Minibinder variants against an RCK C-terminal domain-containing protein

The target is an RCK C-terminal domain-containing protein, and the sequence used may be one domain of it: MRVRVEQTPLPGIGVRHDLVTNSGRTVGVVSHRNGRRDLVLYDVDDPDACLASIPLTDDEAAALADVLGASLMLGQLAGLRQQAAGLLTEQIAIPAGSMFVGRRMGDARARTRTGASIVAVLRDREVIASPGPSFVFEANDVVVVVGTRQGLDGVTAILAGDIGD
The binder is a 69-residue minibinder, which began as: MKKEEILEKIIDLYPELFKAYGKYRYYLRRYFKRGGLEEDEKELKRLRKIIDSIQEKIEKAFEELEKLQ
Nothing here was measured in the laboratory: the structures and the effects on binding are all computational predictions.

1. One would expect the variant carrying aspartate 12 to glutamate, phenylalanine 62 to aspartate and leucine 65 to methionine to bind the target more weakly than the starting design, which therefore remained the working design. On helix 1, Glu12 kept the salt bridge that Asp12 had made with the target's Arg111. On helix 2, Phe62 had packed against the target's Arg81, Gln82, Ala85 and Leu87, whereas Asp62 only grazed Gln83 and Ala84. Met65 lost Leu65's contact with Ala85. Swapping a large aromatic ring for a small charged group probably cost nonpolar contact, though the three mutations were not separated.

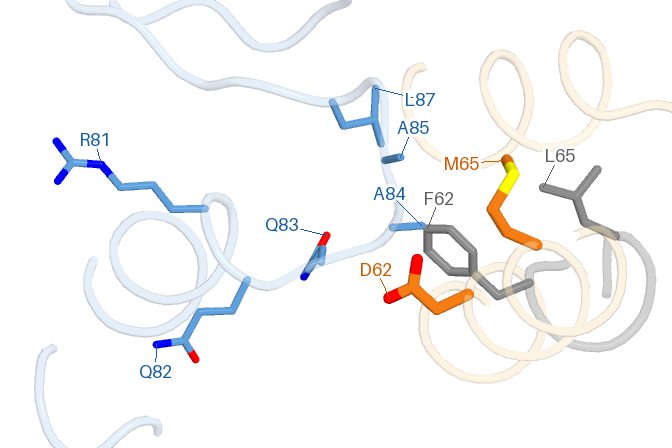
Close-up of phenylalanine 62 to aspartate and leucine 65 to methionine, with the old side chains in gray, the new ones in orange and the target's residues, including Arg81, Ala85 and Leu87, in blue. Each close-up shows one of several predicted models, with close polar atoms joined by dashes; the text goes by what most predictions agree on, which may be fewer bonds.

2. When isoleucine 11 to proline was introduced, the complex with the target was predicted to be far weaker, and the mutation was dropped. Ile11, on helix 1, had packed on the target's Leu87, Arg111 and Ala116, while its backbone hydrogen-bonded to Ser117. With Pro11 the prediction no longer placed the binder reliably, so no new contacts can be described. Proline fits poorly inside a helix, which may be why the loss was so large.

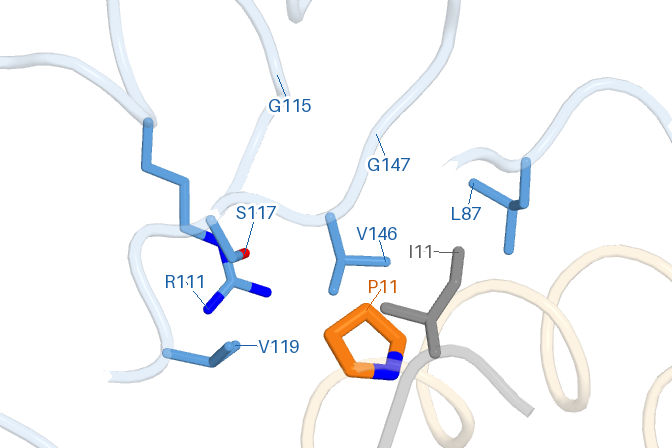
Close-up of isoleucine 11 to proline, with the target's Leu87, Arg111, Ser117 and Val119 among the residues drawn.

3. Predicted binding of the target after aspartate 52 to asparagine remained comparable, and the working design stayed as it was. This helix 2 residue had no lasting contact with the target before the change, and Asn52 made none after it. Removing a negative charge here probably mattered little because nothing on the target depended on it.

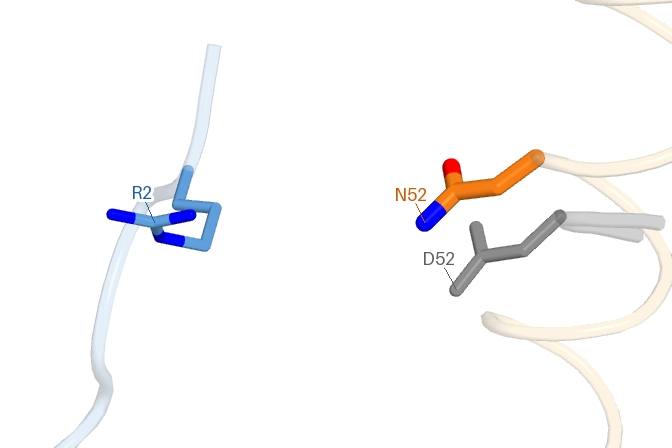
Close-up of aspartate 52 to asparagine, with the target's Arg2.

4. Mutant glutamate 59 to proline: target binding was predicted to be enhanced, and this variant became the working design. Glu59, on helix 2, had formed a salt bridge with the target's Arg81, and Pro59 touched nothing steadily. Elsewhere, the binder's Tyr14 gave up a hydrogen bond to Gln82 and packed on Leu80 and Val146. Phe62 moved off Arg81 and Gln82 and onto Gln83. The extra nonpolar contact at Tyr14 may have helped, but the contacts do not fully explain a gain that came with a lost salt bridge.

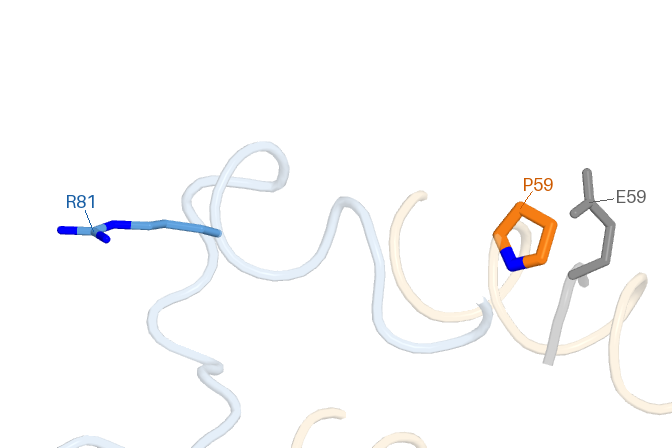
Close-up of glutamate 59 to proline, with the target's Arg81.

5. The grip of the leucine 7 to glutamine variant on the target was predicted to tighten, and the mutation was carried forward. Leu7, near the start of helix 1, had packed on the target's Leu87. Gln7 kept that contact, and its side chain added a hydrogen bond to the backbone of Ala85. Phe62 lost its own contact with Leu87. A polar side chain that can both pack and hydrogen-bond probably suits this loop better than a purely greasy one.

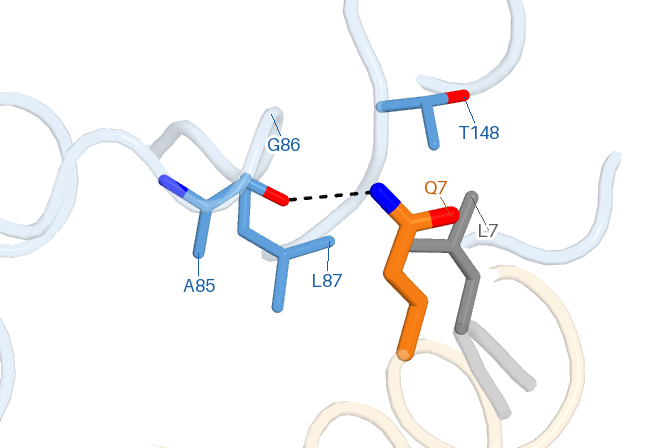
Close-up of leucine 7 to glutamine, with the target's Ala85, Gly86, Leu87 and Thr148.

6. Under aspartate 12 to glutamine, arginine 29 to histidine and glutamate 41 to serine, binding to the target was predicted to be far worse, and the working design was unchanged. Gln12 had only a marginal contact with Arg111, where Asp12 had made a salt bridge. His29 packed on the target's Ala62 in place of Arg29's salt bridge with Asp66. Position 41 had no steady contact either way. Ile11 also lost its packing on Arg111. The missing negative charge opposite Arg111 is a plausible contributor, but the mutations came together.

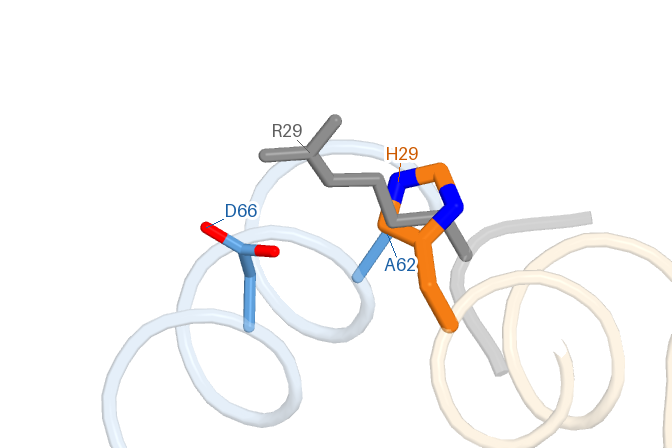
Close-up of arginine 29 to histidine, with the target's Ala62 and Asp66.

7. One would expect the variant with isoleucine 11 to glutamine, proline 15 to lysine and glutamine 55 to leucine to bind the target far more weakly than the working design, which was retained. Ile11 had packed on Leu87, Arg111, Ala116, Ser117 and Gly147 of the target, with its backbone bonded to Ser117. One turn further along helix 1, Pro15 had packed on Ser117 and Val119, with its backbone bonded to Ser130. Gln55, on helix 2, had hydrogen-bonded to Gln76. The variant's placement could not be trusted. Polar and charged groups in a largely nonpolar stretch probably did harm, though no single mutation can be blamed.

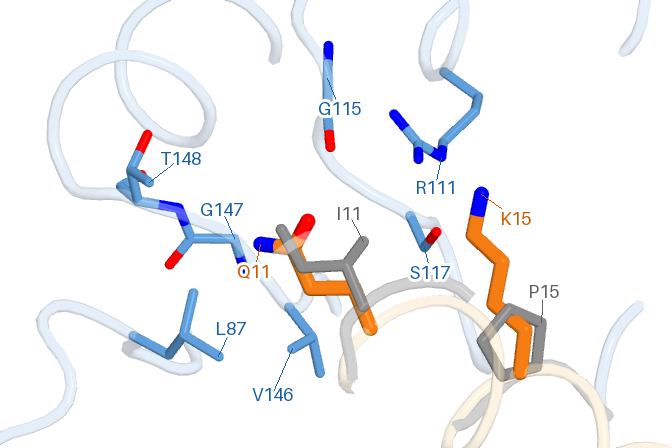
Close-up of isoleucine 11 to glutamine and proline 15 to lysine, the variant laid onto the earlier design's pose, with the target's Leu87, Arg111 and Ser117 among the residues drawn.

8. When glycine 22 to valine, arginine 25 to tyrosine and glutamine 69 to methionine were introduced, the complex was predicted to be weaker, and none was kept. On helix 1, Gly22 had scarcely met the target, while Val22 packed on Ala129. Tyr25 packed on Gly69, replacing Arg25's salt bridge with Asp66, its packing on Met73 and its hydrogen bond to the backbone of Val127. At the binder's C-terminal end, Met69 packed on Ala84 and Ala85 instead of hydrogen-bonding to Ala84's backbone. Ile11 lost its backbone bond to Ser117. The bulk added at Gly22 may have disturbed the fit, but the set does not isolate it.

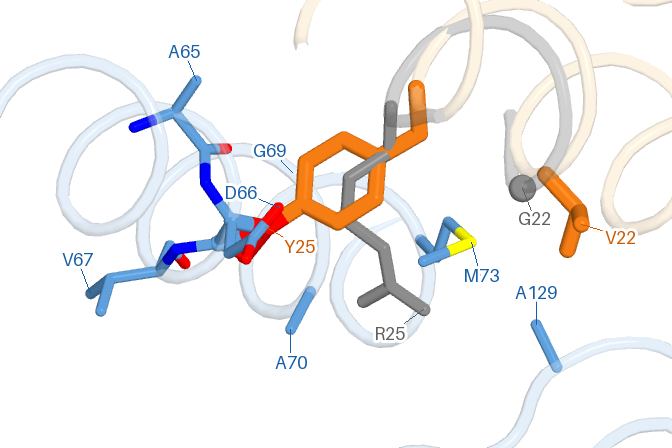
Close-up of arginine 25 to tyrosine and glycine 22 to valine, with the target's Asp66, Gly69, Met73 and Ala129 among the residues drawn.

9. Predicted binding after glutamate 8 to aspartate, aspartate 12 to tyrosine and phenylalanine 18 to lysine deteriorated badly, and the working design stood. All three lie on helix 1. Glu8 had sat at the edge of Arg111, Asp12 had held that arginine in a salt bridge, and Phe18 had packed on the target's Met73, Leu74, Leu77, Val119 and Ala120. No dependable placement came out for the variant. A positive charge among those nonpolar side chains is a likely problem, with the loss of Asp12 a possible second one.

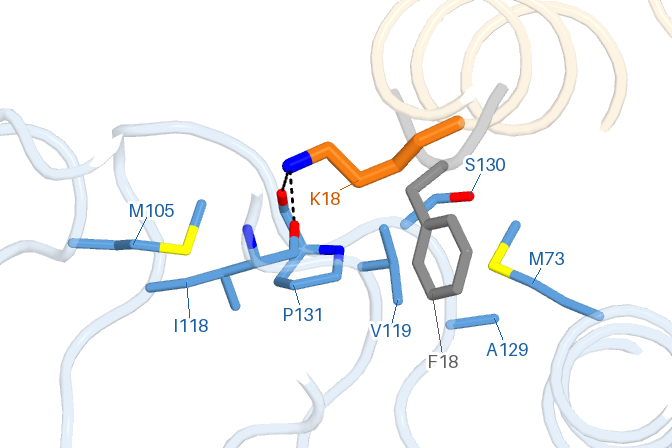
Close-up of phenylalanine 18 to lysine, with the target's Met73, Val119, Ala129 and Ser130 among the residues drawn.

10. Mutant phenylalanine 18 to tyrosine: target binding was predicted to be greatly diminished, and the mutation was not kept. Tyr18 still packed on Met73, Leu77, Val119 and Ala120, and it gained Ser130 and a hydrogen bond to the backbone of Met73, losing only Leu74. On paper that looks like a fair exchange. The likeliest reason is that the added polar hydroxyl is poorly tolerated in a mostly nonpolar pocket.

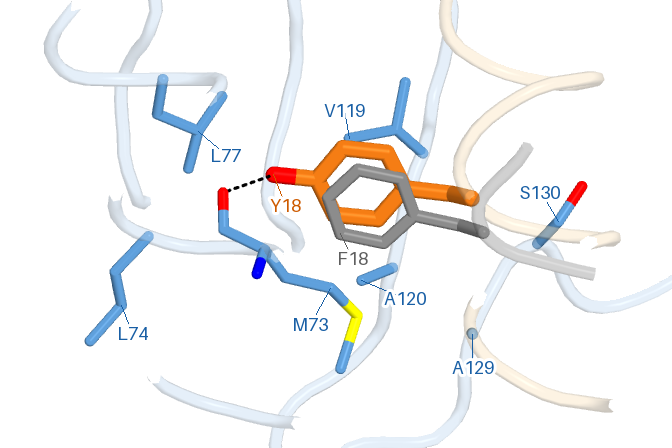
Close-up of phenylalanine 18 to tyrosine, with the target's Met73, Leu74, Leu77, Val119 and Ala120 among the residues drawn.

11. The grip of the leucine 28 to lysine variant on the target was predicted neither to tighten nor to loosen appreciably, and the working design was left alone. Leu28, in the second half of helix 1, had packed on the target's Ala65, and Lys28 made no steady contact. Phe32 also lost Ala61. The original contact, with one small alanine, was probably worth little.

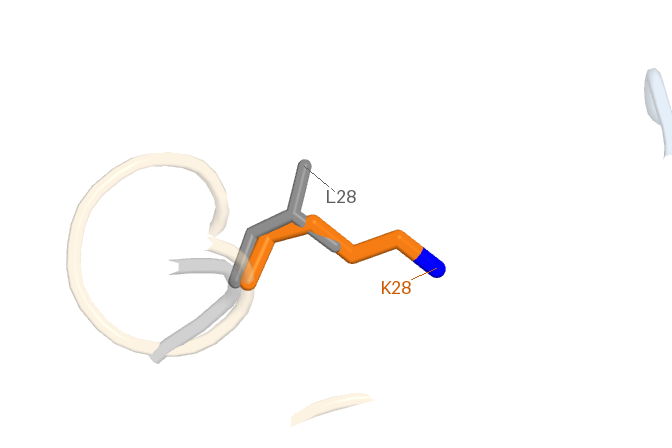
Close-up of leucine 28 to lysine, the old binder laid onto the new pose, with no target residue close enough to be drawn.

12. Under glycine 22 to lysine, binding to the target was predicted to be worse, and the glycine was retained. Lys22 packed on Ala129, and its side chain hydrogen-bonded to the backbone of Ser130. Meanwhile, Pro15's backbone lost its own bond to Ser130, and Arg25 no longer packed on Asp66. A large side chain probably crowds this spot, so that contacts made by its neighbors suffer.

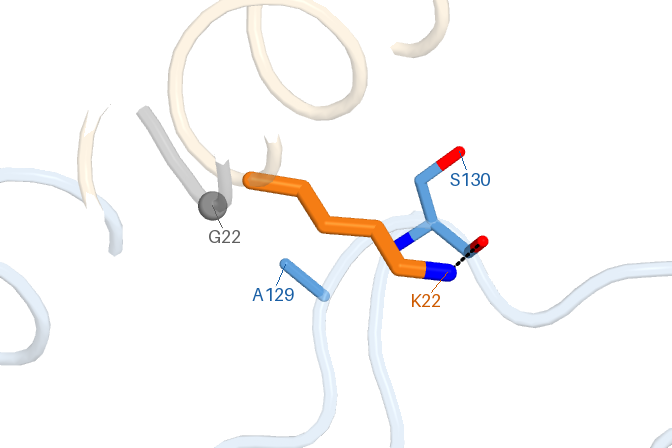
Close-up of glycine 22 to lysine, with the target's Ala129 and Ser130.

13. One would expect the arginine 25 to histidine variant to bind the target about as tightly as the working design, which was kept. His25 packed on Gly69 but gave up Arg25's salt bridge with Asp66, its packing on Met73 and its hydrogen bond to the backbone of Val127. The binder's Arg48 also came near the target's Arg2, a pairing of like charges. The arginine's polar contacts were apparently not essential, perhaps because burying its charge offsets much of their benefit.

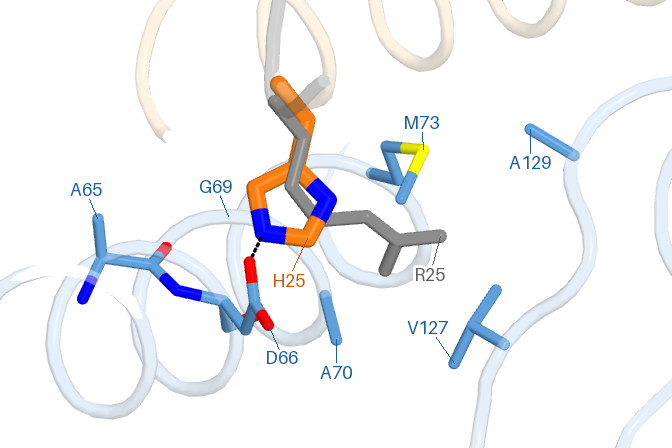
Close-up of arginine 25 to histidine, with the target's Asp66, Gly69, Met73 and Val127 among the residues drawn.

14. When tyrosine 31 to aspartate was introduced, the complex was predicted to be essentially no different, and the mutation was not carried forward. Tyr31, late in helix 1, had lain at the margin of the target's Arg37, whereas Asp31 formed a salt bridge with Arg4. Glu41 also paired with Arg4, and Phe32 packed on Val5 and His17. Against this, Arg29 lost its salt bridge with Asp66 and Leu28 its contact with Ala65. Gains and losses of charge pairing may roughly have cancelled.

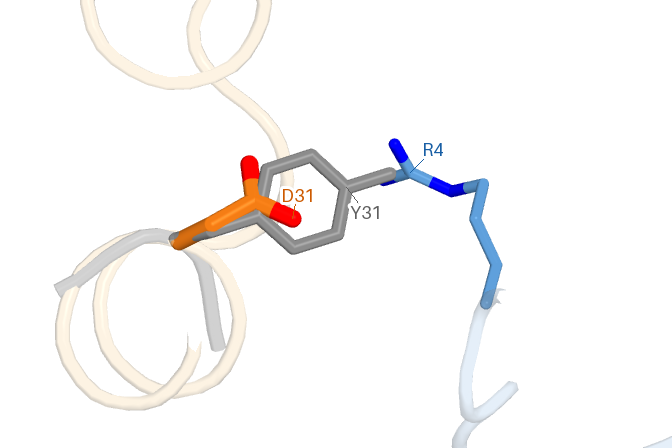
Close-up of tyrosine 31 to aspartate, the old binder laid onto the new pose, with the target's Arg4.

15. Predicted binding after proline 15 to threonine, leucine 17 to threonine and glycine 22 to isoleucine deteriorated severely, and the working design was unchanged. Pro15 had packed on Ser117 and Val119, with its backbone bonded to Ser130, and Leu17 had packed on Gln76. Gly22 had been only marginally in contact. The model gave no reliable arrangement for the variant. Lost nonpolar surface at 17 and added bulk at 22 could both have contributed, and the trio cannot be untangled.

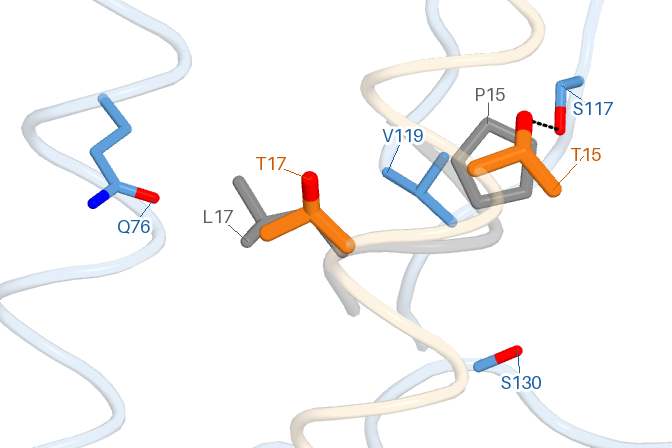
Close-up of proline 15 to threonine and leucine 17 to threonine, with the target's Gln76, Ser117, Val119 and Ser130.

16. Mutant lysine 9 to glutamate, lysine 19 to asparagine and arginine 25 to phenylalanine: target binding was predicted to be enhanced, and the variant became the working design. Position 9 had no steady contact before or after, and position 19 stayed at the fringe of Ser130. Phe25 packed on Gly69, without Arg25's polar bonds or its contact with Met73. Tyr21 gained Leu72, while Leu28 and Phe32 lost contacts with Ala65, Arg37 and Ala61. An aromatic ring may suit the surface around Gly69, but the contacts do not account for the gain or show which mutation supplied it.

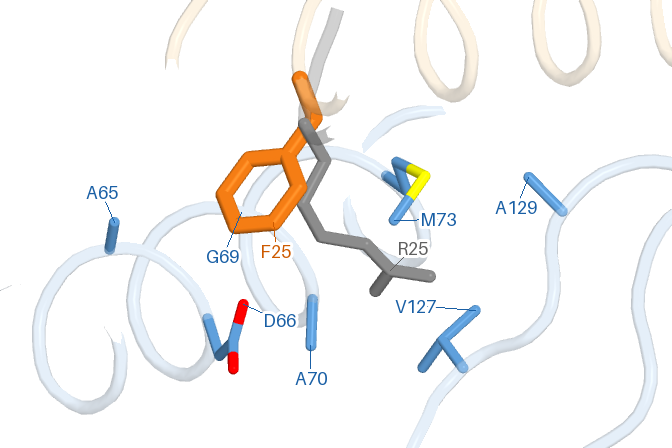
Close-up of arginine 25 to phenylalanine, with the target's Asp66, Gly69, Met73 and Val127 among the residues drawn.

17. The grip of the variant with phenylalanine 18 to aspartate, lysine 33 to glutamate and leucine 65 to tryptophan was predicted to loosen drastically, and it was set aside. Phe18 had filled the site formed by Met73, Leu74, Leu77, Val119 and Ala120. Lys33 had lain near Arg37 and Asp58, and Leu65 had packed on Ala85. The binder could not be placed with confidence. A negative charge in the nonpolar site at 18 is the likeliest cause, though the other two mutations were not tested alone.

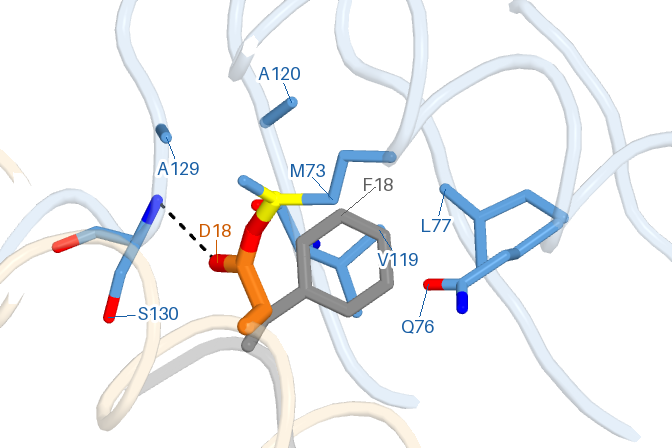
Close-up of phenylalanine 18 to aspartate, with the target's Met73, Leu77, Val119 and Ala120 among the residues drawn.

The best design overall was the variant from paragraph 16, which combines Gln7, Glu9, Asn19, Phe25 and Pro59. It is predicted to bind far more tightly than the starting design, and its sequence is: MKKEEIQEEIIDLYPELFNAYGKYFYYLRRYFKRGGLEEDEKELKRLRKIIDSIQEKIPKAFEELEKLQ

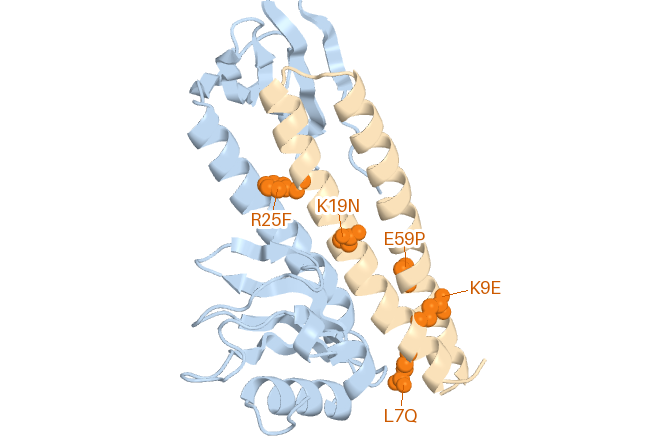
The whole final complex, with the target in pale blue, the binder in pale orange and the side chains that differ from the start shown as orange spheres.

The predictions favor a binder whose first helix carries most of the interface. Its center is position 18, which wants phenylalanine: tyrosine alone was costly, and lysine and aspartate appeared only in variants that fared very badly. Position 11 wants a nonpolar side chain that suits a helix, such as isoleucine, and proline there should be avoided. Proline 15 and leucine 17 are best left in place, although their replacements were tested only in company. Position 12 should probably stay acidic to face the target's Arg111. Position 7 favors glutamine, which reaches the backbone of Ala85 while still packing on Leu87.

Position 22 should stay glycine: lysine alone weakened predicted binding, and valine and isoleucine came with losses too. Position 25 does not need its positive charge. Histidine was neutral and phenylalanine belonged to an improved set, but tyrosine belonged to a weaker one, so the preference for an aromatic is tentative. On helix 2, proline 59 was favored for reasons the contacts leave unclear, and a nonpolar residue at 62 seems prudent. Positions 28, 31 and 52 tolerated single changes, which makes them reasonable places to adjust other properties. The main thing to avoid is polarity or charge in the nonpolar site around Met73, Leu77 and Val119, even when it brings a new hydrogen bond.